# Mutating a minibinder against FeaR

The target was FeaR, a transcriptional regulator from Enterobacterales, possibly represented here by a single domain.

Target sequence: VGSITRLLQESMNNPALSETESEAALQAMVCLLRPVLHQRESVQPRRERQFQKVVTLIDDNIREEILRPEWIAGETGMSVRSLYRMFADKGLVVAQYIRNRRLDFCADAIRHAADDEKLAGIGFHWGFSDQSHFSTVFKQRFGMTPGEYRRKFR

Starting binder sequence: SKKLKKLIKLIKKLKKKVKEGDFDEAFFIINEIINILADDDDPDDPLDPEDMKEIIKKAIPVLREFFNVATDKKERKELKFYIRFLKRRLKAMQ

Predicted complex (target, then binder):
Amino acid sequence: VGSITRLLQESMNNPALSETESEAALQAMVCLLRPVLHQRESVQPRRERQFQKVVTLIDDNIREEILRPEWIAGETGMSVRSLYRMFADKGLVVAQYIRNRRLDFCADAIRHAADDEKLAGIGFHWGFSDQSHFSTVFKQRFGMTPGEYRRKFR
Amino acid sequence: SKKLKKLIKLIKKLKKKVKEGDFDEAFFIINEIINILADDDDPDDPLDPEDMKEIIKKAIPVLREFFNVATDKKERKELKFYIRFLKRRLKAMQ
Repeated sequence: VGSITRLLQESMNNPALSETESEAALQAMVCLLRPVLHQRESVQPRRERQFQKVVTLIDDNIREEILRPEWIAGETGMSVRSLYRMFADKGLVVAQYIRNRRLDFCADAIRHAADDEKLAGIGFHWGFSDQSHFSTVFKQRFGMTPGEYRRKFR
Repeated sequence: SKKLKKLIKLIKKLKKKVKEGDFDEAFFIINEIINILADDDDPDDPLDPEDMKEIIKKAIPVLREFFNVATDKKERKELKFYIRFLKRRLKAMQ
């Protein structure tokens, strides 16, 4: 506080030198931050479009066994490292994201299923090969089993 | 199990790449580990919960070592995310 007050006083008493130092320090800070801030602002719409392209690809291929990070990266023209970083920046893990999306499709299917459609068939259809595992991860994501979900949201 | 053997090799390789300063390869290896641990849809090669705990307990110190030597803010943020992910997974298993 005292140091800041003194700097401001010195800037007012010797404007040319203090202004130059202040501008140089600010310019250095802006120069250090500008590439990051500007890249973030100017790249965010592009990064968001690229992320949406990846999400769309995942959704369109959600049932396919080939849906793996290496394949996704190849199809979207990026390195696997870039794909991982993109998801980490969003607080996501690619494999977990894919599983959660499959569960989202299962939940939607449950809400729209015919009364006689078996829940095991829904899990199998969307890539789950083990009913016990399906029920467990479904409950982890939605707070209830697939059967409870059907009763609540049909 | 093949998954356990692969994870052990990956952790050893990760520690080596961190010491060598090959941070791009280190991040690739971290993501391989994280995605294997997050992917439990393979009933033919399931990872035993106790083995998963052991792997996580071995991985966290290596990630912390990496965090201590990484100076790039973006890299440090990414490492914090992975460390937090592993710690939450370990806590949920206790």

All structures and changes in binding described here were computed, and none was checked by experiment.

## 1. Phe27 to Glu and Asp40 to Gly

Changing binder residues Phe27 to Glu and Asp40 to Gly was predicted to weaken binding greatly. In the starting design, the first incumbent, Phe27 in helix 2 lay against target Arg81, and the backbone of loop residue Asp40 hydrogen-bonded to target His133. The mutant could not be placed reliably on FeaR. Either charging a hydrophobic position or loosening the loop might have been responsible, and both mutations were dropped.

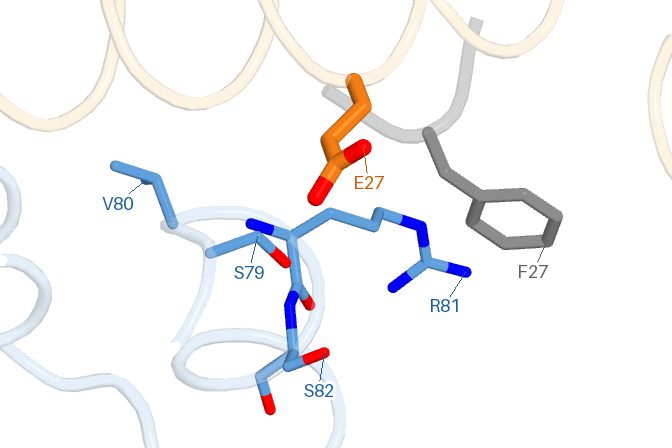
Phe27 to Glu, overlaid on the earlier pose near target Arg81 and Ser82, with the old side chain gray, the new one orange and target residues blue. In every panel, a dashed line is a polar contact in that particular model; some don't hold up in repeat predictions, and the text doesn't count them.

## 2. Ile60 to Leu

Replacing Ile60 with Leu left predicted affinity about the same. Neither side chain at this helix 3 position made lasting contact with FeaR, and the two are alike in size and hydrophobicity. The starting design remained the incumbent.

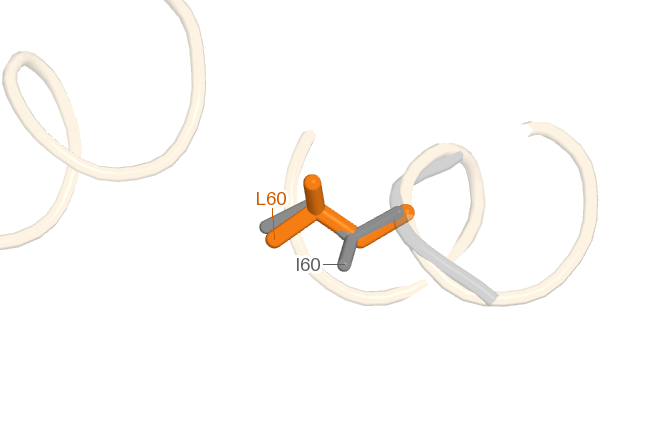
Ile60 to Leu, with no target residue near enough to draw.

## 3. Asp41 to Asn and Phe81 to Leu

The mutant combining Asp41 to Asn with Phe81 to Leu was a poorer predicted binder, and it adopted a different pose. Loop residue Asp41 had hydrogen-bonded to target His133, whereas Asn41 touched target Glu65 and formed hydrogen bonds with Arg68 and the Gly127 backbone. In helix 4, Phe81 had covered target Ala88, Gly91, Leu92 and Val93, but Leu81 only grazed target Met12. Losing the ring from that largely nonpolar patch was a plausible cause, although the pair could not be separated. Neither was kept.

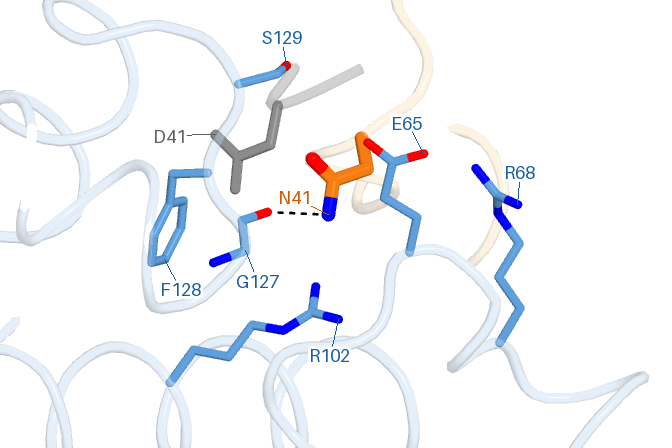
Asp41 to Asn near target Glu65, Arg68 and Gly127, with the old binder overlaid on the new pose.

## 4. Asn31 to Val

Predicted affinity decreased when Asn31, in helix 2, became Val. Both residues rested against target Tyr84, but the surrounding contacts shifted. Target Arg81 exchanged binder Phe27 and Glu78 for packing with Phe28 and a salt bridge with Glu25. Binder Asn35 gained packing on Tyr84 and lost it on target Ala95. The branched valine may have fitted awkwardly here, and it was discarded.

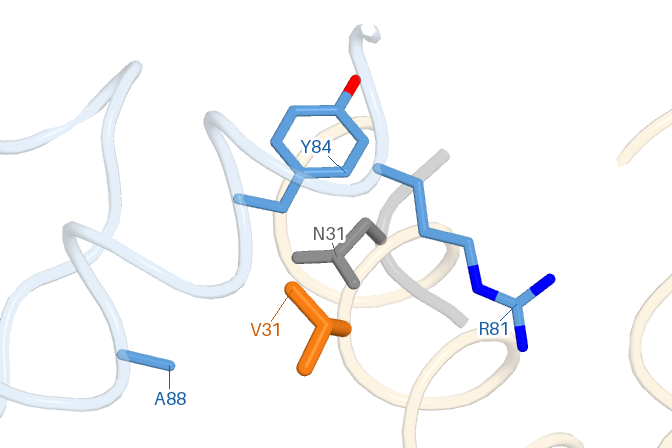
Asn31 to Val beside target Arg81, Tyr84 and Ala88.

## 5. Asn31 to Ala

Mutating Asn31 to Ala was predicted to strengthen binding. Alanine also met target Tyr84, and target Arg81 again traded binder Phe27 and Glu78 for Phe28 and Glu25. This time Arg81 also hydrogen-bonded to the backbone of binder Asp24, and Asn35 kept its packing on target Ala95.

Since valine had produced much the same exchange, the new partners alone did not explain the gain. A lone methyl group probably let helix 2 settle more comfortably against the tyrosine, and alanine also favors helices more than Asn or Val does. This mutant became the incumbent.

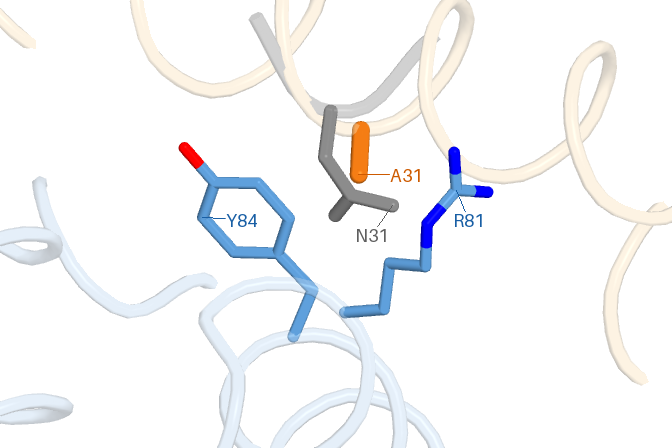
Asn31 to Ala beside target Arg81 and Tyr84.

## 6. Leu7 to Ile

With Leu7 changed to Ile, predicted affinity fell sharply. This helix 1 residue had no persistent contact with FeaR, yet the mutant yielded no dependable pose. Interface contacts offered no explanation; branching nearer the backbone may have disturbed the binder's own packing. Leu7 was retained.

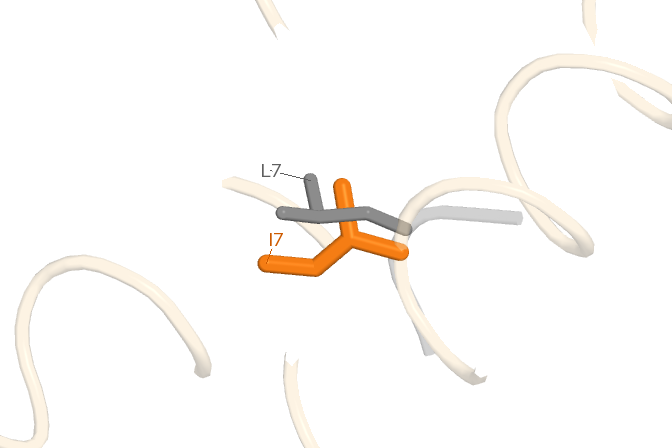
Leu7 to Ile, overlaid on the earlier pose, with no target residue close enough to show.

## 7. Ile34 to Val and Ala92 to Leu

Together, Ile34 to Val and Ala92 to Leu gave a better predicted binder. Val34, in helix 2, preserved the packing on target Val93 with one carbon fewer. In helix 4, Ala92 had made no steady contact, while Leu92 just brushed target Gln140. These small differences did not clearly account for the gain, and neither mutation was tested alone. Both joined Ala31 in the new incumbent.

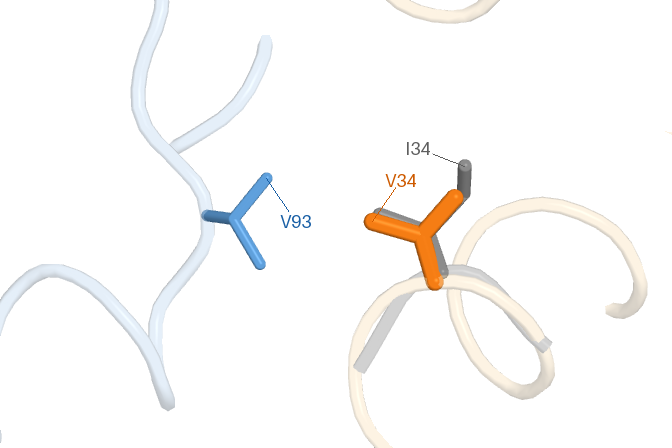
Ile34 to Val next to target Val93.

## 8. Glu78 to Tyr and Arg89 to Gln

Two helix 4 mutations, Glu78 to Tyr and Arg89 to Gln, made little difference to predicted affinity. Glu78 had packed against target Ala88 near the like charge of target Asp89. Tyr78 packed against both and hydrogen-bonded to the aspartate. Binder Arg89 had been close to the similarly positive target Arg99, whereas Gln89 lightly touched target Gln96. Removing two apparent repulsions brought no net benefit, perhaps because water already screened them, and the incumbent stood.

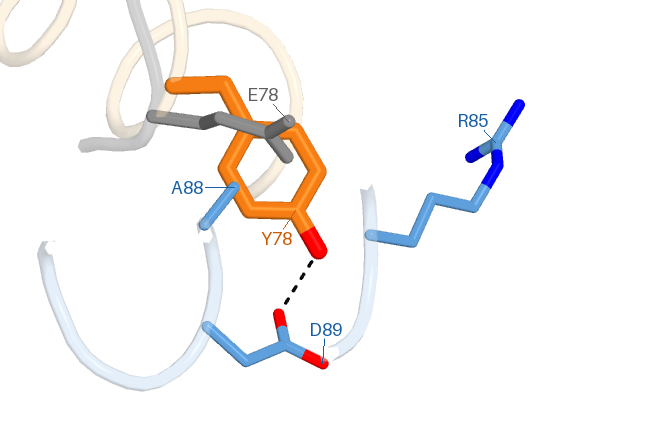
Glu78 to Tyr near target Arg85, Ala88 and Asp89.

## 9. Ala38 to Phe

Enlarging Ala38 to Phe was predicted to weaken binding. The alanine, in helix 2, sat against target Ala95 and Gln96. Phenylalanine kept those contacts and reached target Arg99, adding both packing and a backbone hydrogen bond. The extra contacts did not pay off, possibly because the ring crowded a close approach between the proteins. Ala38 stayed.

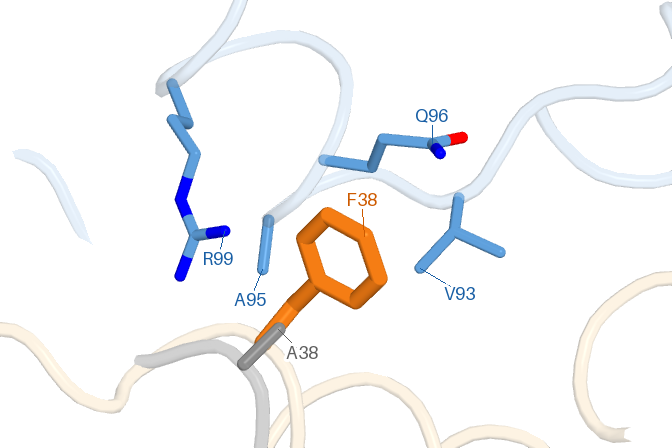
Ala38 to Phe among target Val93, Ala95, Gln96 and Arg99.

## 10. Ala38 to Phe and Lys87 to Glu

Pairing Ala38 to Phe with Lys87 to Glu lowered predicted affinity. Phe38 now touched only target Gln96, giving up the contact that alanine had made with Ala95. Binder position 87, in helix 4, had no regular target partner with either charge. The result resembled that of Phe38 alone, suggesting that the ring was the main liability, and the pair was set aside.

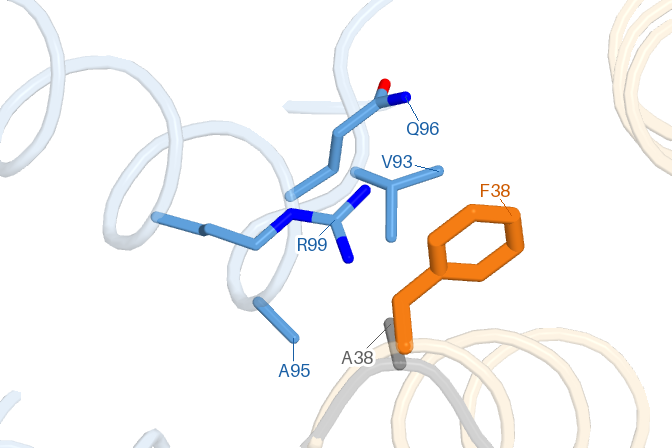
Ala38 to Phe in the Lys87 to Glu mutant, with target Ala95, Gln96 and Arg99.

## 11. Asp40 to Trp and Phe81 to Lys

A far poorer predicted binder resulted from Asp40 to Trp with Phe81 to Lys. In the incumbent, Asp40 formed a salt bridge with target Arg99 and both packed against and hydrogen-bonded to His133. Phe81 covered the target patch from Ala88 to Val93. No reliable pose emerged for the mutant. Tryptophan could not supply the negative charge, and lysine put a charge where a nonpolar ring had been, so either could have done the damage. Both were dropped.

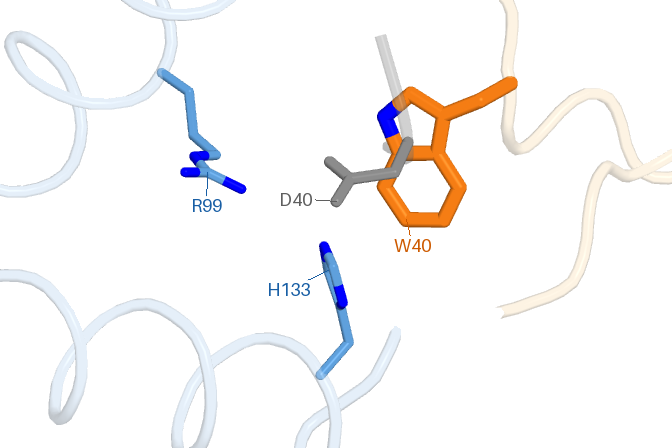
Asp40 to Trp, overlaid on the earlier pose beside target Arg99 and His133.

## 12. Ala38 to Phe and Pro46 to Leu

Predicted affinity decreased greatly when Ala38 to Phe was combined with Pro46 to Leu. Phe38 again extended beyond target Ala95 and Gln96 to Arg99, and Leu46 packed on target His133, where the proline had made no steady contact. Binder Asp41 left target Phe128 and formed salt bridges with Arg68 and Arg102. The loss exceeded that from Phe38 alone despite these additions, suggesting that the proline helped hold the loop in shape. The incumbent was unchanged.

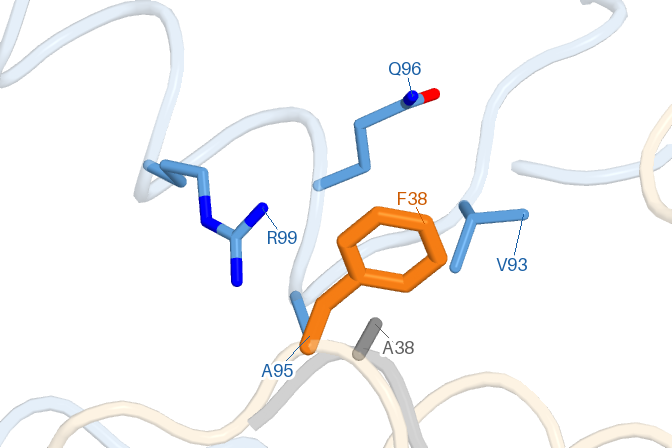
Ala38 to Phe in the Pro46 to Leu mutant, with target Ala95, Gln96 and Arg99.

## 13. Phe27 to Glu

On its own, Phe27 to Glu was predicted to weaken binding severely. Phe27 no longer touched FeaR consistently in the incumbent, yet the mutant had no credible pose. The ring may therefore have supported the binder's fold, a role ill suited to a charged residue. This mutation might also have been enough to explain the first mutant's result. Phe27 was kept.

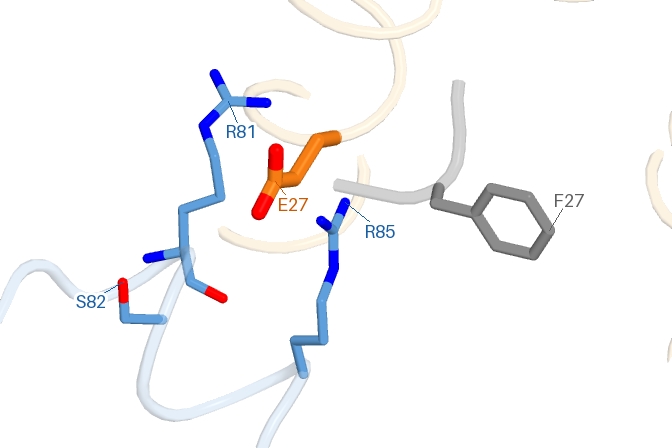
Phe27 to Glu, overlaid on the earlier pose near target Arg81, Ser82 and Arg85.

## 14. Glu32 to Gln and Glu78 to Tyr

The mutant carrying Glu32 to Gln and Glu78 to Tyr roughly matched the incumbent in predicted affinity. Position 32, in helix 2, only skimmed target Tyr84 with or without its charge. Tyr78 again added packing and a hydrogen bond with target Asp89. Elsewhere, binder Phe27 gained contact with target Arg85, while Asp40 lost its packing on target His133. These changes may have offset each other, and neither mutation was adopted.

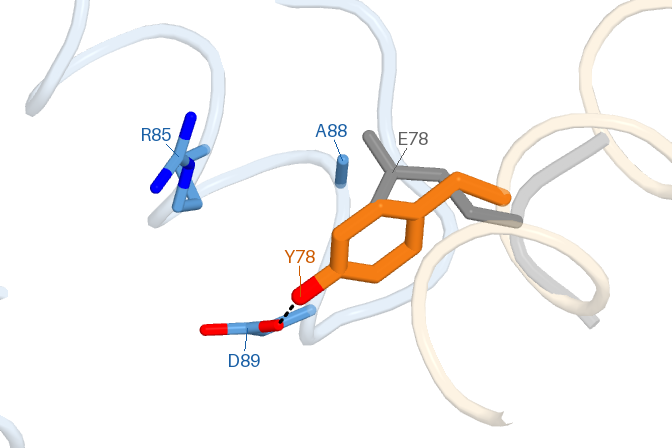
Glu78 to Tyr in the Glu32 to Gln mutant, with target Arg85, Ala88 and Asp89.

## 15. Lys6 to Arg and Glu78 to Tyr

Lys6 to Arg with Glu78 to Tyr was predicted to leave binding essentially unchanged. Position 6, in helix 1, stayed positive and clear of FeaR. Tyr78 repeated its contacts with target Ala88 and Asp89, while binder Glu32 came near the like-charged target Glu70. Tyrosine thus appeared tolerated at 78, with no sign of an advantage in any pairing. The incumbent remained.

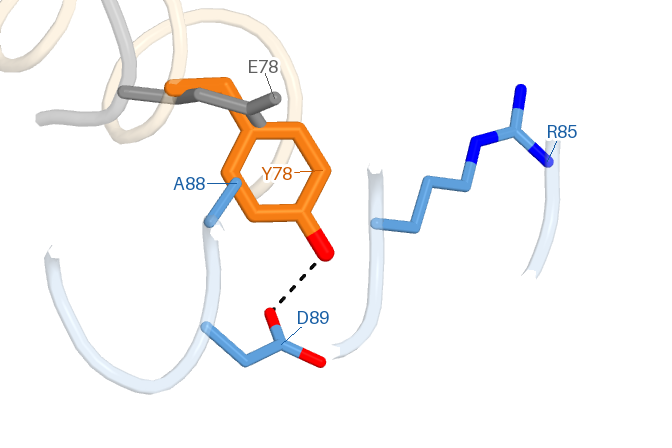
Glu78 to Tyr in the Lys6 to Arg mutant, with target Arg85, Ala88 and Asp89.

## 16. Phe28 to Tyr and Asp41 to Arg

Predicted affinity barely moved with Phe28 to Tyr and Asp41 to Arg. Tyr28, in helix 2, preserved the aromatic packing on target Val80, Arg81 and Tyr84. Asp41 had rested on target Phe128 and His133; Arg41 instead hydrogen-bonded to the backbone of target Leu67 and packed on Arg102, close to the positive charges of that residue and Arg68. The new contacts may have balanced the repulsion. Neither mutation was carried forward.

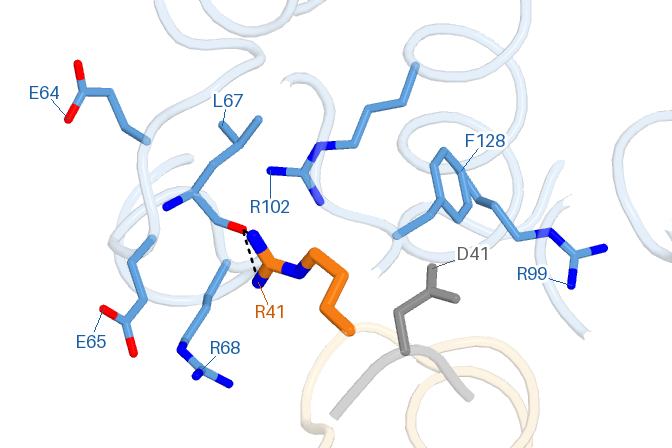
Asp41 to Arg near target Leu67, Arg68, Arg102 and Phe128.

## 17. Glu25 to Tyr and Phe85 to Ser

Introducing Glu25 to Tyr and Phe85 to Ser was predicted to weaken binding drastically. Glu25, in helix 2, had formed a salt bridge with target Arg81, and Phe85, in helix 4, had lain against target Val93 and Gln96. The mutant could not be positioned with confidence. It lacked both a complementary charge and a large nonpolar surface, and the blame could not be divided between them. Both mutations were rejected.

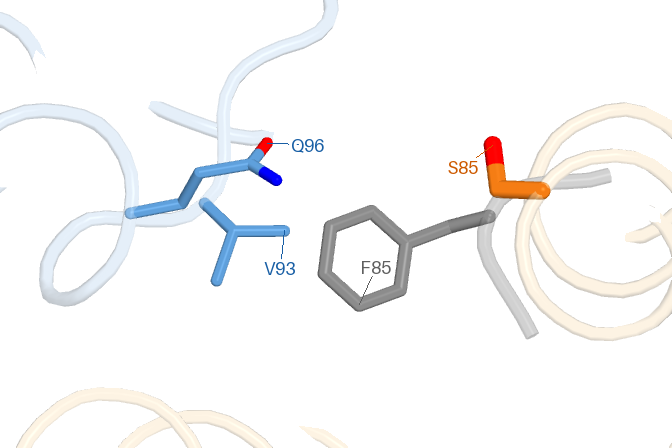
Phe85 to Ser, overlaid on the earlier pose beside target Val93 and Gln96.

## The final design and what the predictions favored

The best design was the seventh mutant, carrying Asn31 to Ala, Ile34 to Val and Ala92 to Leu. It was a far better predicted binder than the starting design, with a confidently modelled interface.

Final binder sequence: SKKLKKLIKLIKKLKKKVKEGDFDEAFFIIAEIVNILADDDDPDDPLDPEDMKEIIKKAIPVLREFFNVATDKKERKELKFYIRFLKRRLKLMQ

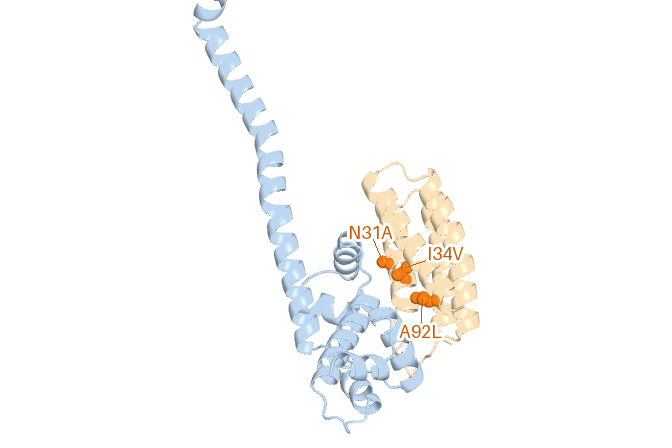
The final complex, with FeaR pale blue, the binder pale orange and side chains differing from the start as orange spheres.

The predictions favored small side chains where binder helix 2 met FeaR: alanine at 31 against target Tyr84, and alanine at 38 against target Ala95 and Gln96. Between them, binder Asn35 hydrogen-bonded to the Ala95 backbone. Around target Val93, the favored design placed Val34 and the rings of Phe81 and Phe85, although these positions were only changed in pairs, as was Leu92 at the edge. An aromatic residue at binder position 28 covered target Val80, Arg81 and Tyr84.

Acidic binder residues flanked this packing, with Glu25 paired to target Arg81, Asp39 to Arg68, and Asp40 to Arg99 and His133. Relieving like charges at binder positions 78 and 89 brought no predicted gain. The predictions argued against added bulk at 38, valine at 31, and mutants that removed the rings at 81 or 85. They also favored leaving Leu7, Phe27 and probably Pro46 alone, even though none steadily touched the target in the final design.